Interviewer: What is the target?

Designer: A mobilization protein from Burkholderiales, possibly just one domain of it. The site is a mostly helical stretch with many hydrophobic side chains and some charged ones.

Interviewer: The target reads: MNSDDIKSKIEKIEAEKKQLAKRQQQLQSIMSKKKKDEDTRRKIILGAILIEDMKKKENLRKYVVGLLGTLRERDKELFSELLTESEKITSGQ

The starting design, a 71-residue minibinder, reads: MDDDDDDDDDEDLERAARRNARFVASVLRGYRRGNVPPEVAEDLQESVRRFLARFLGNDSDEAVEAFLEEA

In silico complex, binder last:
Amino acid sequence: MNSDDIKSKIEKIEAEKKQLAKRQQQLQSIMSKKKKDEDTRRKIILGAILIEDMKKKENLRKYVVGLLGTLRERDKELFSELLTESEKITSGQ
Amino acid sequence: MDDDDDDDDDEDLERAARRNARFVASVLRGYRRGNVPPEVAEDLQESVRRFLARFLGNDSDEAVEAFLEEA
């Protein structure tokens, strides 16, 4: 077996490794997206539960109001909207 | 004609969903960092327990703590 034959076999193996790595990356990307979507869905449901609980639990509500002082401006607007939605009346007191 | 109503409702729901997810992420981040008074920690654990019971059917103390620490 001469040097050119060995080199050709090595190149074939490298090409197959690249193809397998590409397929692996594609599958990993699909799995990562599915997990991300599921995590987002879970947080949406928990968010609705927490918004309702703030109407009943003054200590939880006070904690969330305190978070406004530590947030970036973008997040402050978000929290202000949620607090207004839950505040309509001092319910739970 | 019917298409217009469905599109508007879906967009509003998606916006609310994204806001809920960001809200939860910020609240849980404070818990994980230990910046939460004990009475608030109990309230958060109760809320998570109800969520896990309804969504996953496993509301053990271990499951609640694992969820709070993972986020």

How should we take the results?

Designer: Every structure and effect on binding is a model's prediction, not a measurement. Each variant mutates the current lead, initially the starting design, and is compared with it.

Interviewer: Take E39→N/D43→Y. What do those binder residues touch?

Designer: Both sit in helix 2, E39 against the target's N59, and D43 against its K57 and L60. Predicted binding is far weaker, and the variant has no reliable placement. Losing acids near a target lysine may hurt, as may tyrosine's bulk.

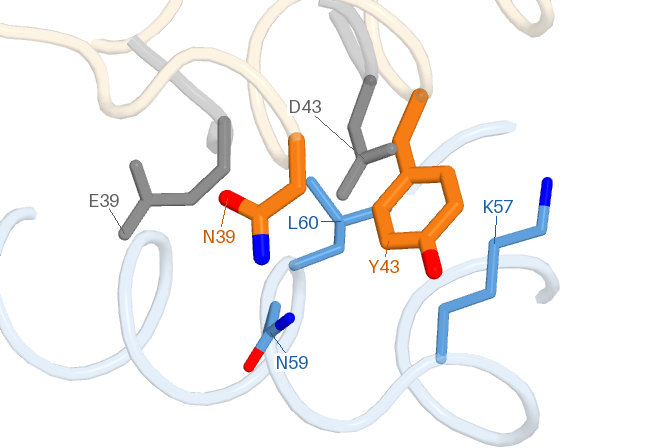
E39→N/D43→Y beside target K57, N59 and L60, with old side chains gray, new ones orange and target residues blue. Here and below, any dashes link polar atoms that lie close in one sampled model; the description keeps to bonds found in a majority of the models.

Interviewer: What about F23→E/F55→L?

Designer: F23, in helix 1, nestles among target residues including L50, M54, V64 and F79, while F55, in helix 2, meets the target's R42 and I45. The variant underperforms in silico, with its pose uncertain. Burying a charge among hydrophobic groups is a plausible cost, though F55→L may contribute.

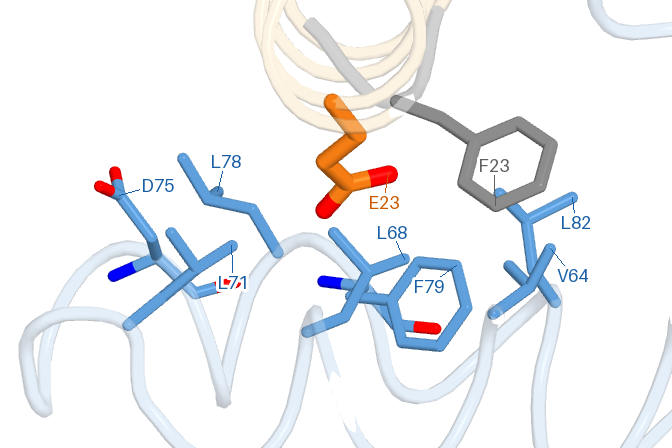
F23→E near target V64, L78, F79 and L82.

Interviewer: And N20→Q/V24→I?

Designer: In helix 1, N20 hydrogen-bonds to the backbone of target I44 and touches G47, while V24 meets target K43 and L46. Predicted binding is weaker. No dependable pose emerges, but each mutation adds a carbon where the helices may already fit closely.

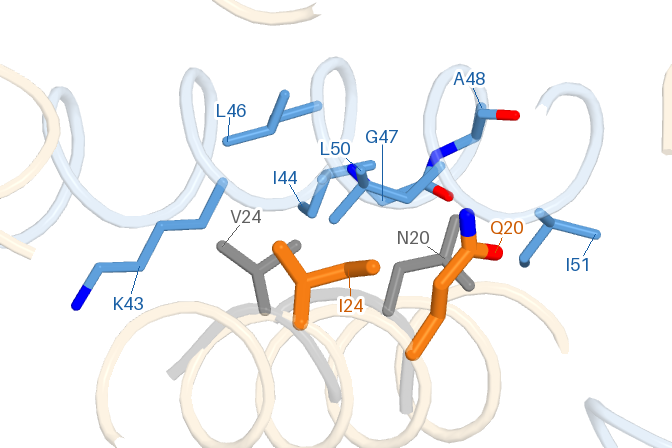
N20→Q/V24→I, laid onto the earlier design's pose, near target K43, I44, L46 and G47.

Interviewer: How does F23→Y/L44→F fare?

Designer: F23 occupies that hydrophobic pocket, and binder L44, in helix 2, rests on target L60. This pair underperforms badly in silico and cannot be placed with confidence. A buried hydroxyl or crowding by the added ring could explain it.

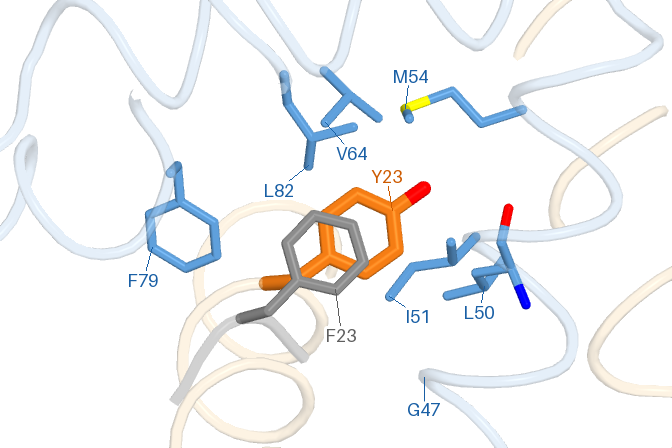
F23→Y among target L50, I51, M54, V64 and F79.

Interviewer: Consider R22→E/F51→L.

Designer: R22, in helix 1, lies near the target's like-charged R74. F51, in helix 2, covers target R42, I45, L46 and I49. Predicted binding is weaker, with an unsettled pose. Leucine may cover that patch less well, but the charge reversal could matter too.

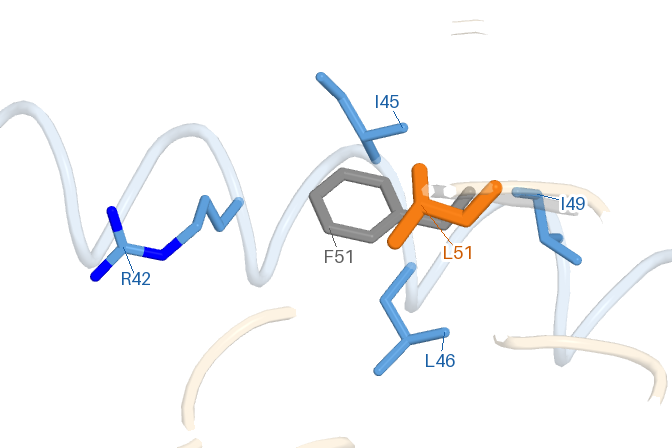
F51→L against target R42, I45, L46 and I49.

Interviewer: What does D3→A do?

Designer: D3 lies in the binder's acidic tail, with no lasting target contact. Predicted binding is about the same. Alanine also stays clear, and a new salt bridge from binder R22 to target D75 brings no evident benefit.

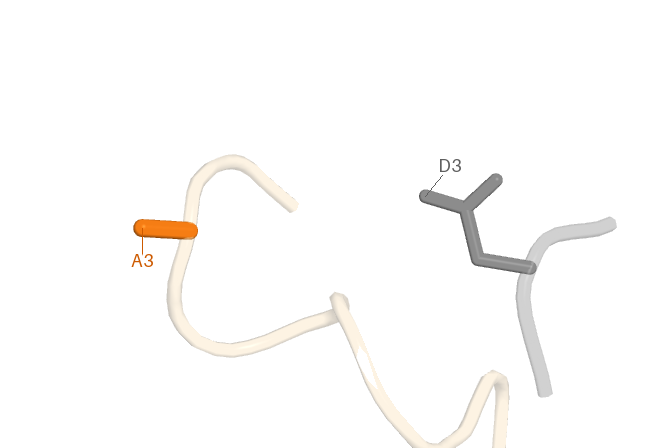
D3→A, with the old binder laid onto the new pose and no target residue close enough to draw.

Interviewer: And R19→N/R22→Q?

Designer: R19, in helix 1, leans on target L78 and forms a salt bridge with E81, while R22 is near target R74. The variant underperforms in silico, and its position is unclear. Asparagine lacks arginine's reach and charge, which may outweigh any relief of repulsion at 22.

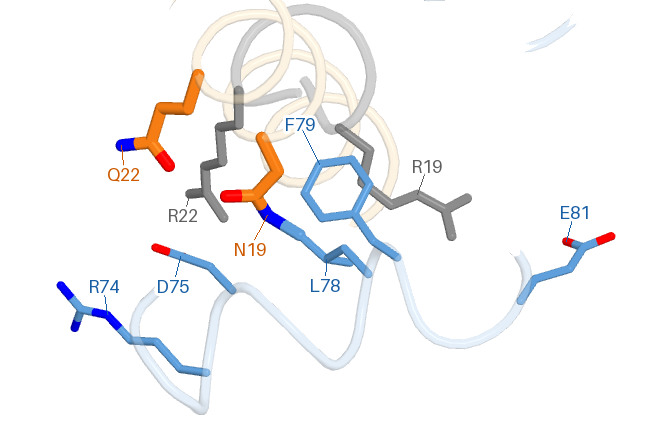
R19→N/R22→Q near target R74, D75, L78, F79 and E81.

Interviewer: What happens with A21→R?

Designer: A21, in helix 1, only grazes the target's T40, K43 and I44. Predicted binding is essentially unchanged. Arginine lies against K43, where like charges may offset the added packing. The starting design remains the current lead.

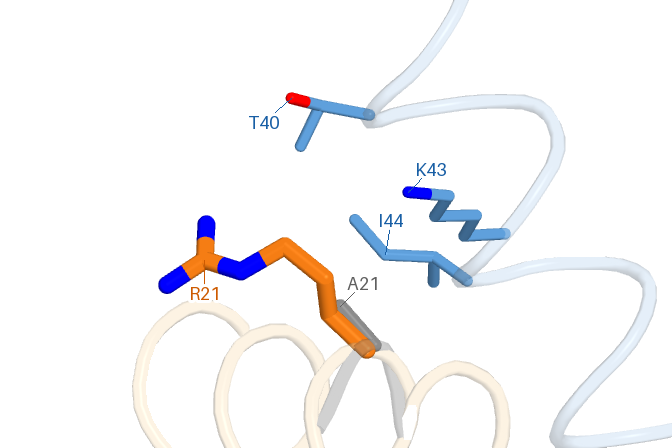
A21→R beside target T40, K43 and I44.

Interviewer: How about S26→L/V27→L?

Designer: Both are in helix 1. S26 touches target F79, and V27 falls just short of packing on target L50, Y63, V64 and L67. Predicted binding is far stronger, making this the current lead. L26 reaches the target's L71 as well as F79, and L27 settles onto Y63, V64 and L67. The leucines probably fill vacant hydrophobic space, though their shares can't be separated. Binder R15 also gains a hydrogen bond to the backbone of target E77, while R19 loses its salt bridge.

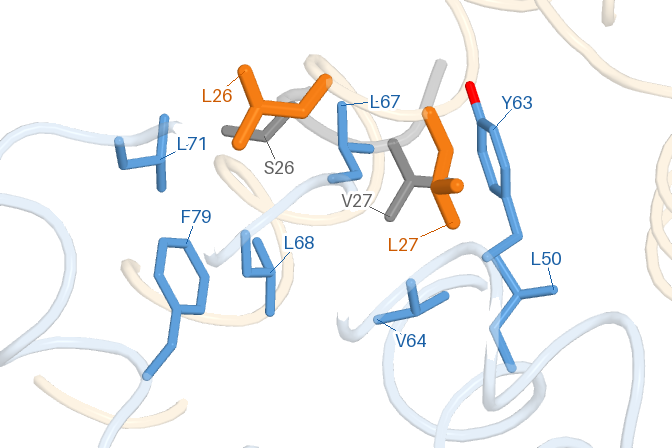
S26→L/V27→L among target Y63, V64, L67, L71 and F79.

Interviewer: What about R22→M/F67→Y?

Designer: R22 now rests on target F79, and F67, in helix 3, on target R42 and L46. The pair outperforms in silico and becomes the current lead. M22 touches the target's D75 and F79, while Y67 keeps only L46. Methionine may suit the aromatic neighbor, but either mutation could supply the gain.

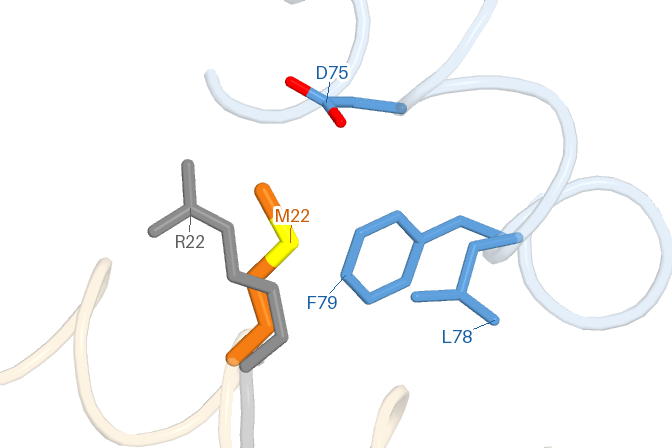
R22→M near target D75, L78 and F79.

Interviewer: And M1→S?

Designer: M1 begins the tail and has no persistent contact with the target. The variant performs comparably in silico. Serine stays away too, so this position probably contributes little.

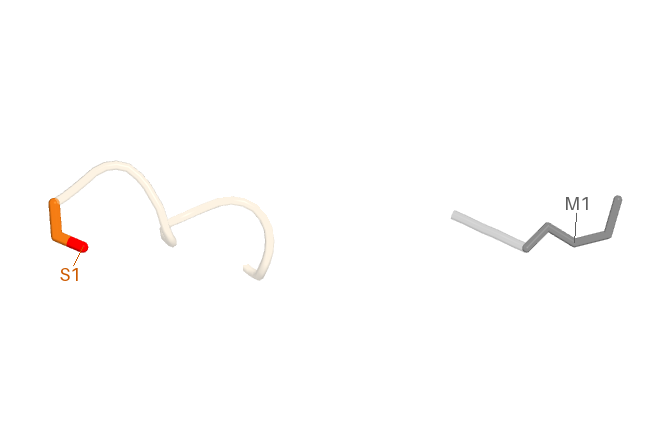
M1→S, with the old binder laid onto the new pose and no target residue within drawing range.

Interviewer: What does R19→A show?

Designer: R19 lies across target L78 and F79. With alanine, predicted binding is much weaker. A19 still touches both, so the contacts don't explain the drop. Arginine's long chain may bury more surface, or its charge may suit the acidic target residues nearby.

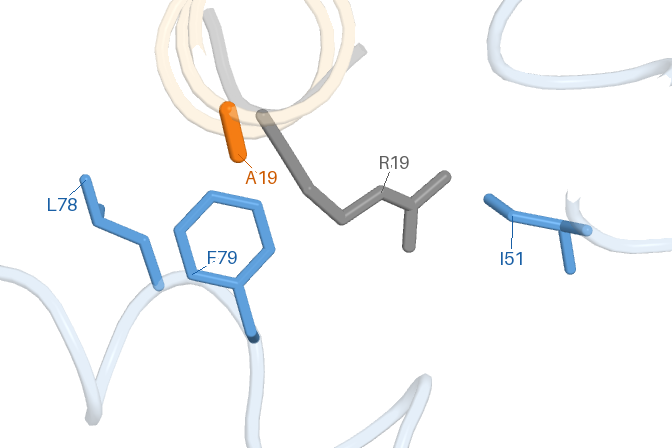
R19→A near target I51, L78 and F79.

Interviewer: Consider F23→W/E46→Q.

Designer: F23 contacts target L50, I51, M54, V64 and F79, and E46, in helix 2, forms a salt bridge with target K57. This variant underperforms by a wide margin in silico. W23 reaches the target's G47 and L68 but leaves M54, Q46 makes a hydrogen bond to K57 instead, and binder R15 loses its backbone bond. An oversized ring, the lost charge pair or both may be responsible.

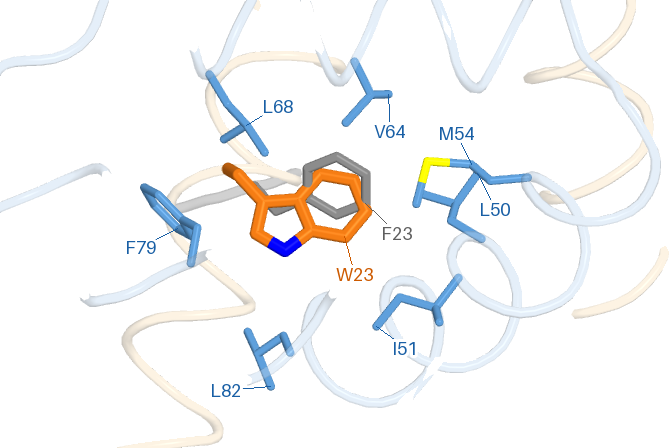
F23→W among target L50, I51, M54, V64, L68 and F79.

Interviewer: And F23→L?

Designer: F23 starts in that same pocket. Predicted binding is stronger, and the variant becomes the current lead. L23 touches only the target's I51, V64 and F79, but binder R18 gains target L78, R19 gains I51 and L27 regains V64. A smaller hydrophobic side chain seems to let the whole helix seat better.

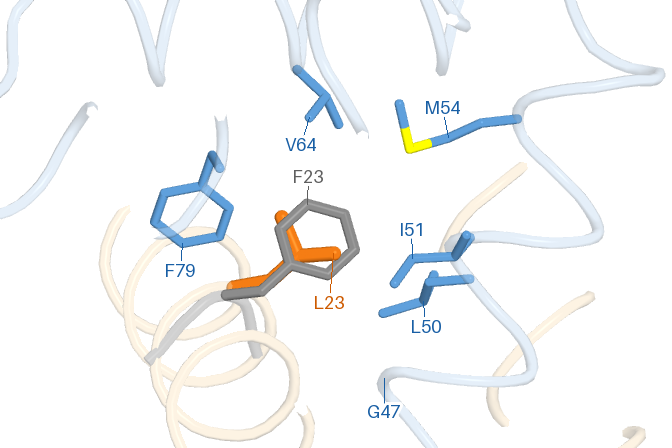
F23→L among target L50, I51, M54, V64 and F79.

Interviewer: What about L23→K/D43→R?

Designer: L23 sits against target I51, V64 and F79, and D43 against target K57 and L60. Predicted binding is far weaker, without a trustworthy pose. Lysine would put charge in a hydrophobic pocket and arginine would face a target lysine, so either could be costly.

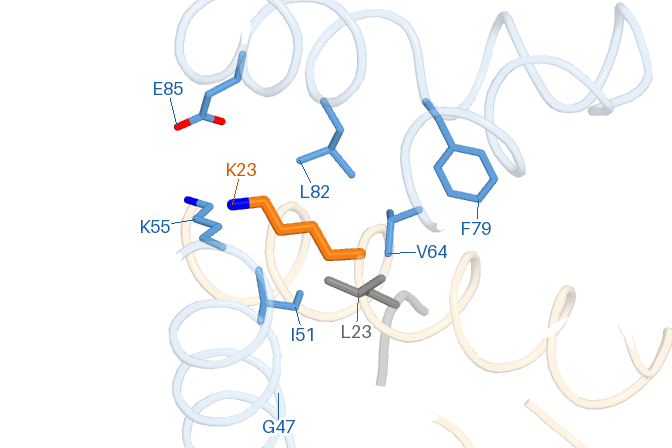
L23→K near target I51, V64, F79 and L82.

Interviewer: How does R18→K/L56→F compare?

Designer: R18, in helix 1, touches target L78, and L56, in helix 2, brushes target R42. The variant is about level in silico, so it isn't kept. K18 retains L78 and F56 packs against R42, suggesting tolerant positions at the rim.

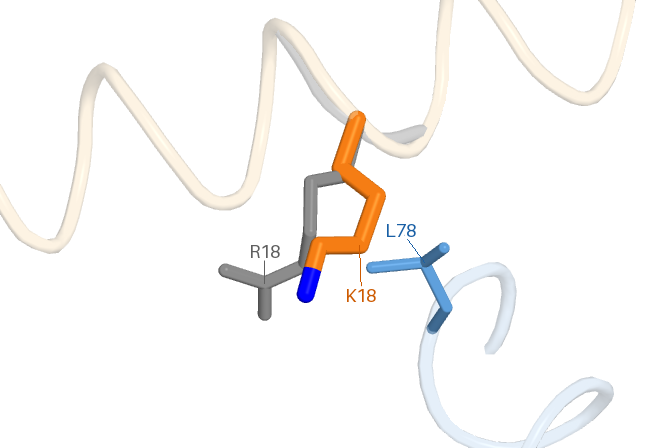
R18→K beside target L78.

Interviewer: And D43→W?

Designer: D43 meets target K57 and L60. Tryptophan underperforms in silico. It spreads over the target's L50, D53, M54, L60 and V64 and hydrogen-bonds to D53, but binder L23 and L27 lose target V64, and R19 loses I51. The ring seems to displace helix 1, and removing the acid may also hurt.

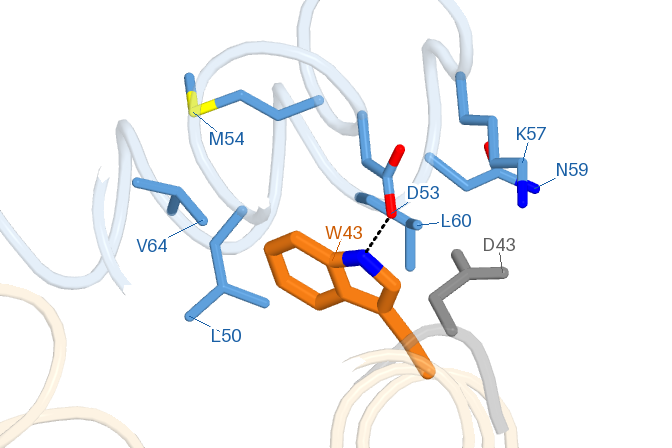
D43→W among target L50, D53, M54, K57, L60 and V64.

Interviewer: What about M22→K/F55→M?

Designer: M22 touches target D75 and F79, and F55 rests on target I45. Predicted binding holds about steady, and the current lead stays. K22 keeps F79 and M55 keeps I45, so a long carbon chain may suffice at both positions.

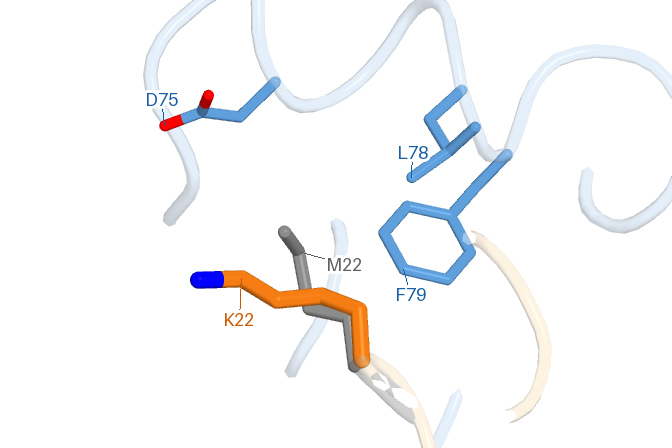
M22→K near target D75, L78 and F79.

Interviewer: And L23→F/V48→A?

Designer: L23 contacts target I51, V64 and F79, and V48, in helix 2, contacts target L46. Predicted binding is weaker. F23 adds the target's L50 and M54, but binder R19 loses I51 and A48 hardly reaches L46. That fits the earlier preference for leucine, though the smaller alanine may contribute.

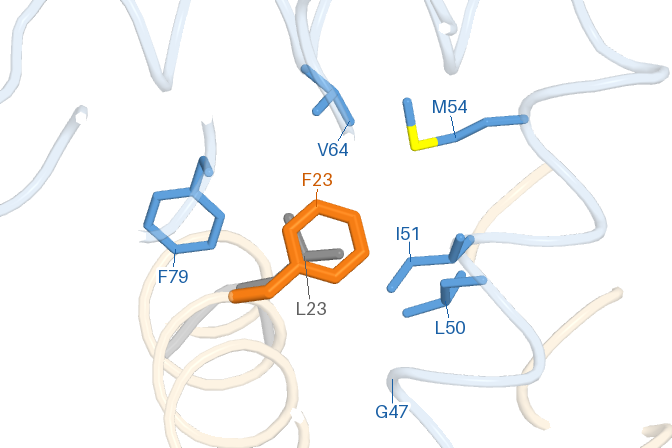
L23→F among target L50, I51, M54, V64 and F79.

Interviewer: Which design is best overall?

Designer: The one carrying R22→M/F23→L/S26→L/V27→L/F67→Y. Its predicted binding is far stronger than the starting design's, and its interface is modelled with confidence.

It reads: MDDDDDDDDDEDLERAARRNAMLVALLLRGYRRGNVPPEVAEDLQESVRRFLARFLGNDSDEAVEAYLEEA

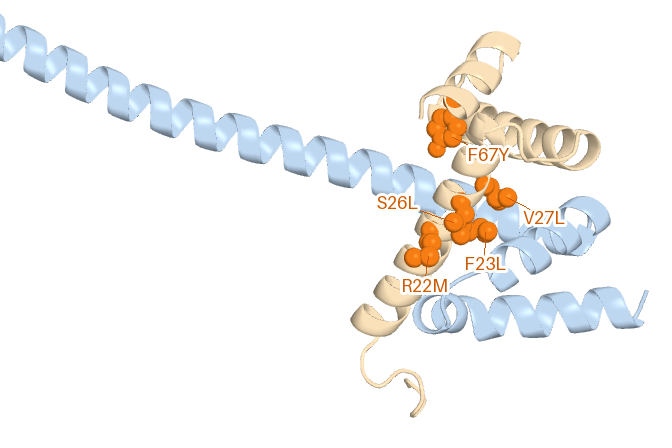
The whole final complex, with the target pale blue, the binder pale orange and side chains that differ from the start as orange spheres.

Interviewer: So what does this target want from a binder?

Designer: The predictions favor leucines at binder positions 23, 26 and 27, covering the target's I51, Y63, V64, L71 and F79. They also favor a long arginine at 19, over target L78 and F79, and tolerate methionine or lysine at 22.

Evidence from paired mutations more tentatively supports keeping binder N20 and V24 close to target I44 and L46, V48 and F51 on the patch around target L46, and E46 opposite target K57. Aspartate is the best option tried at binder position 43.

The predictions argue against aromatic rings and probably charges at 23, bulk at 43 and shortening 19. A close hydrophobic fit appears to matter more than extra contacts from any single large side chain.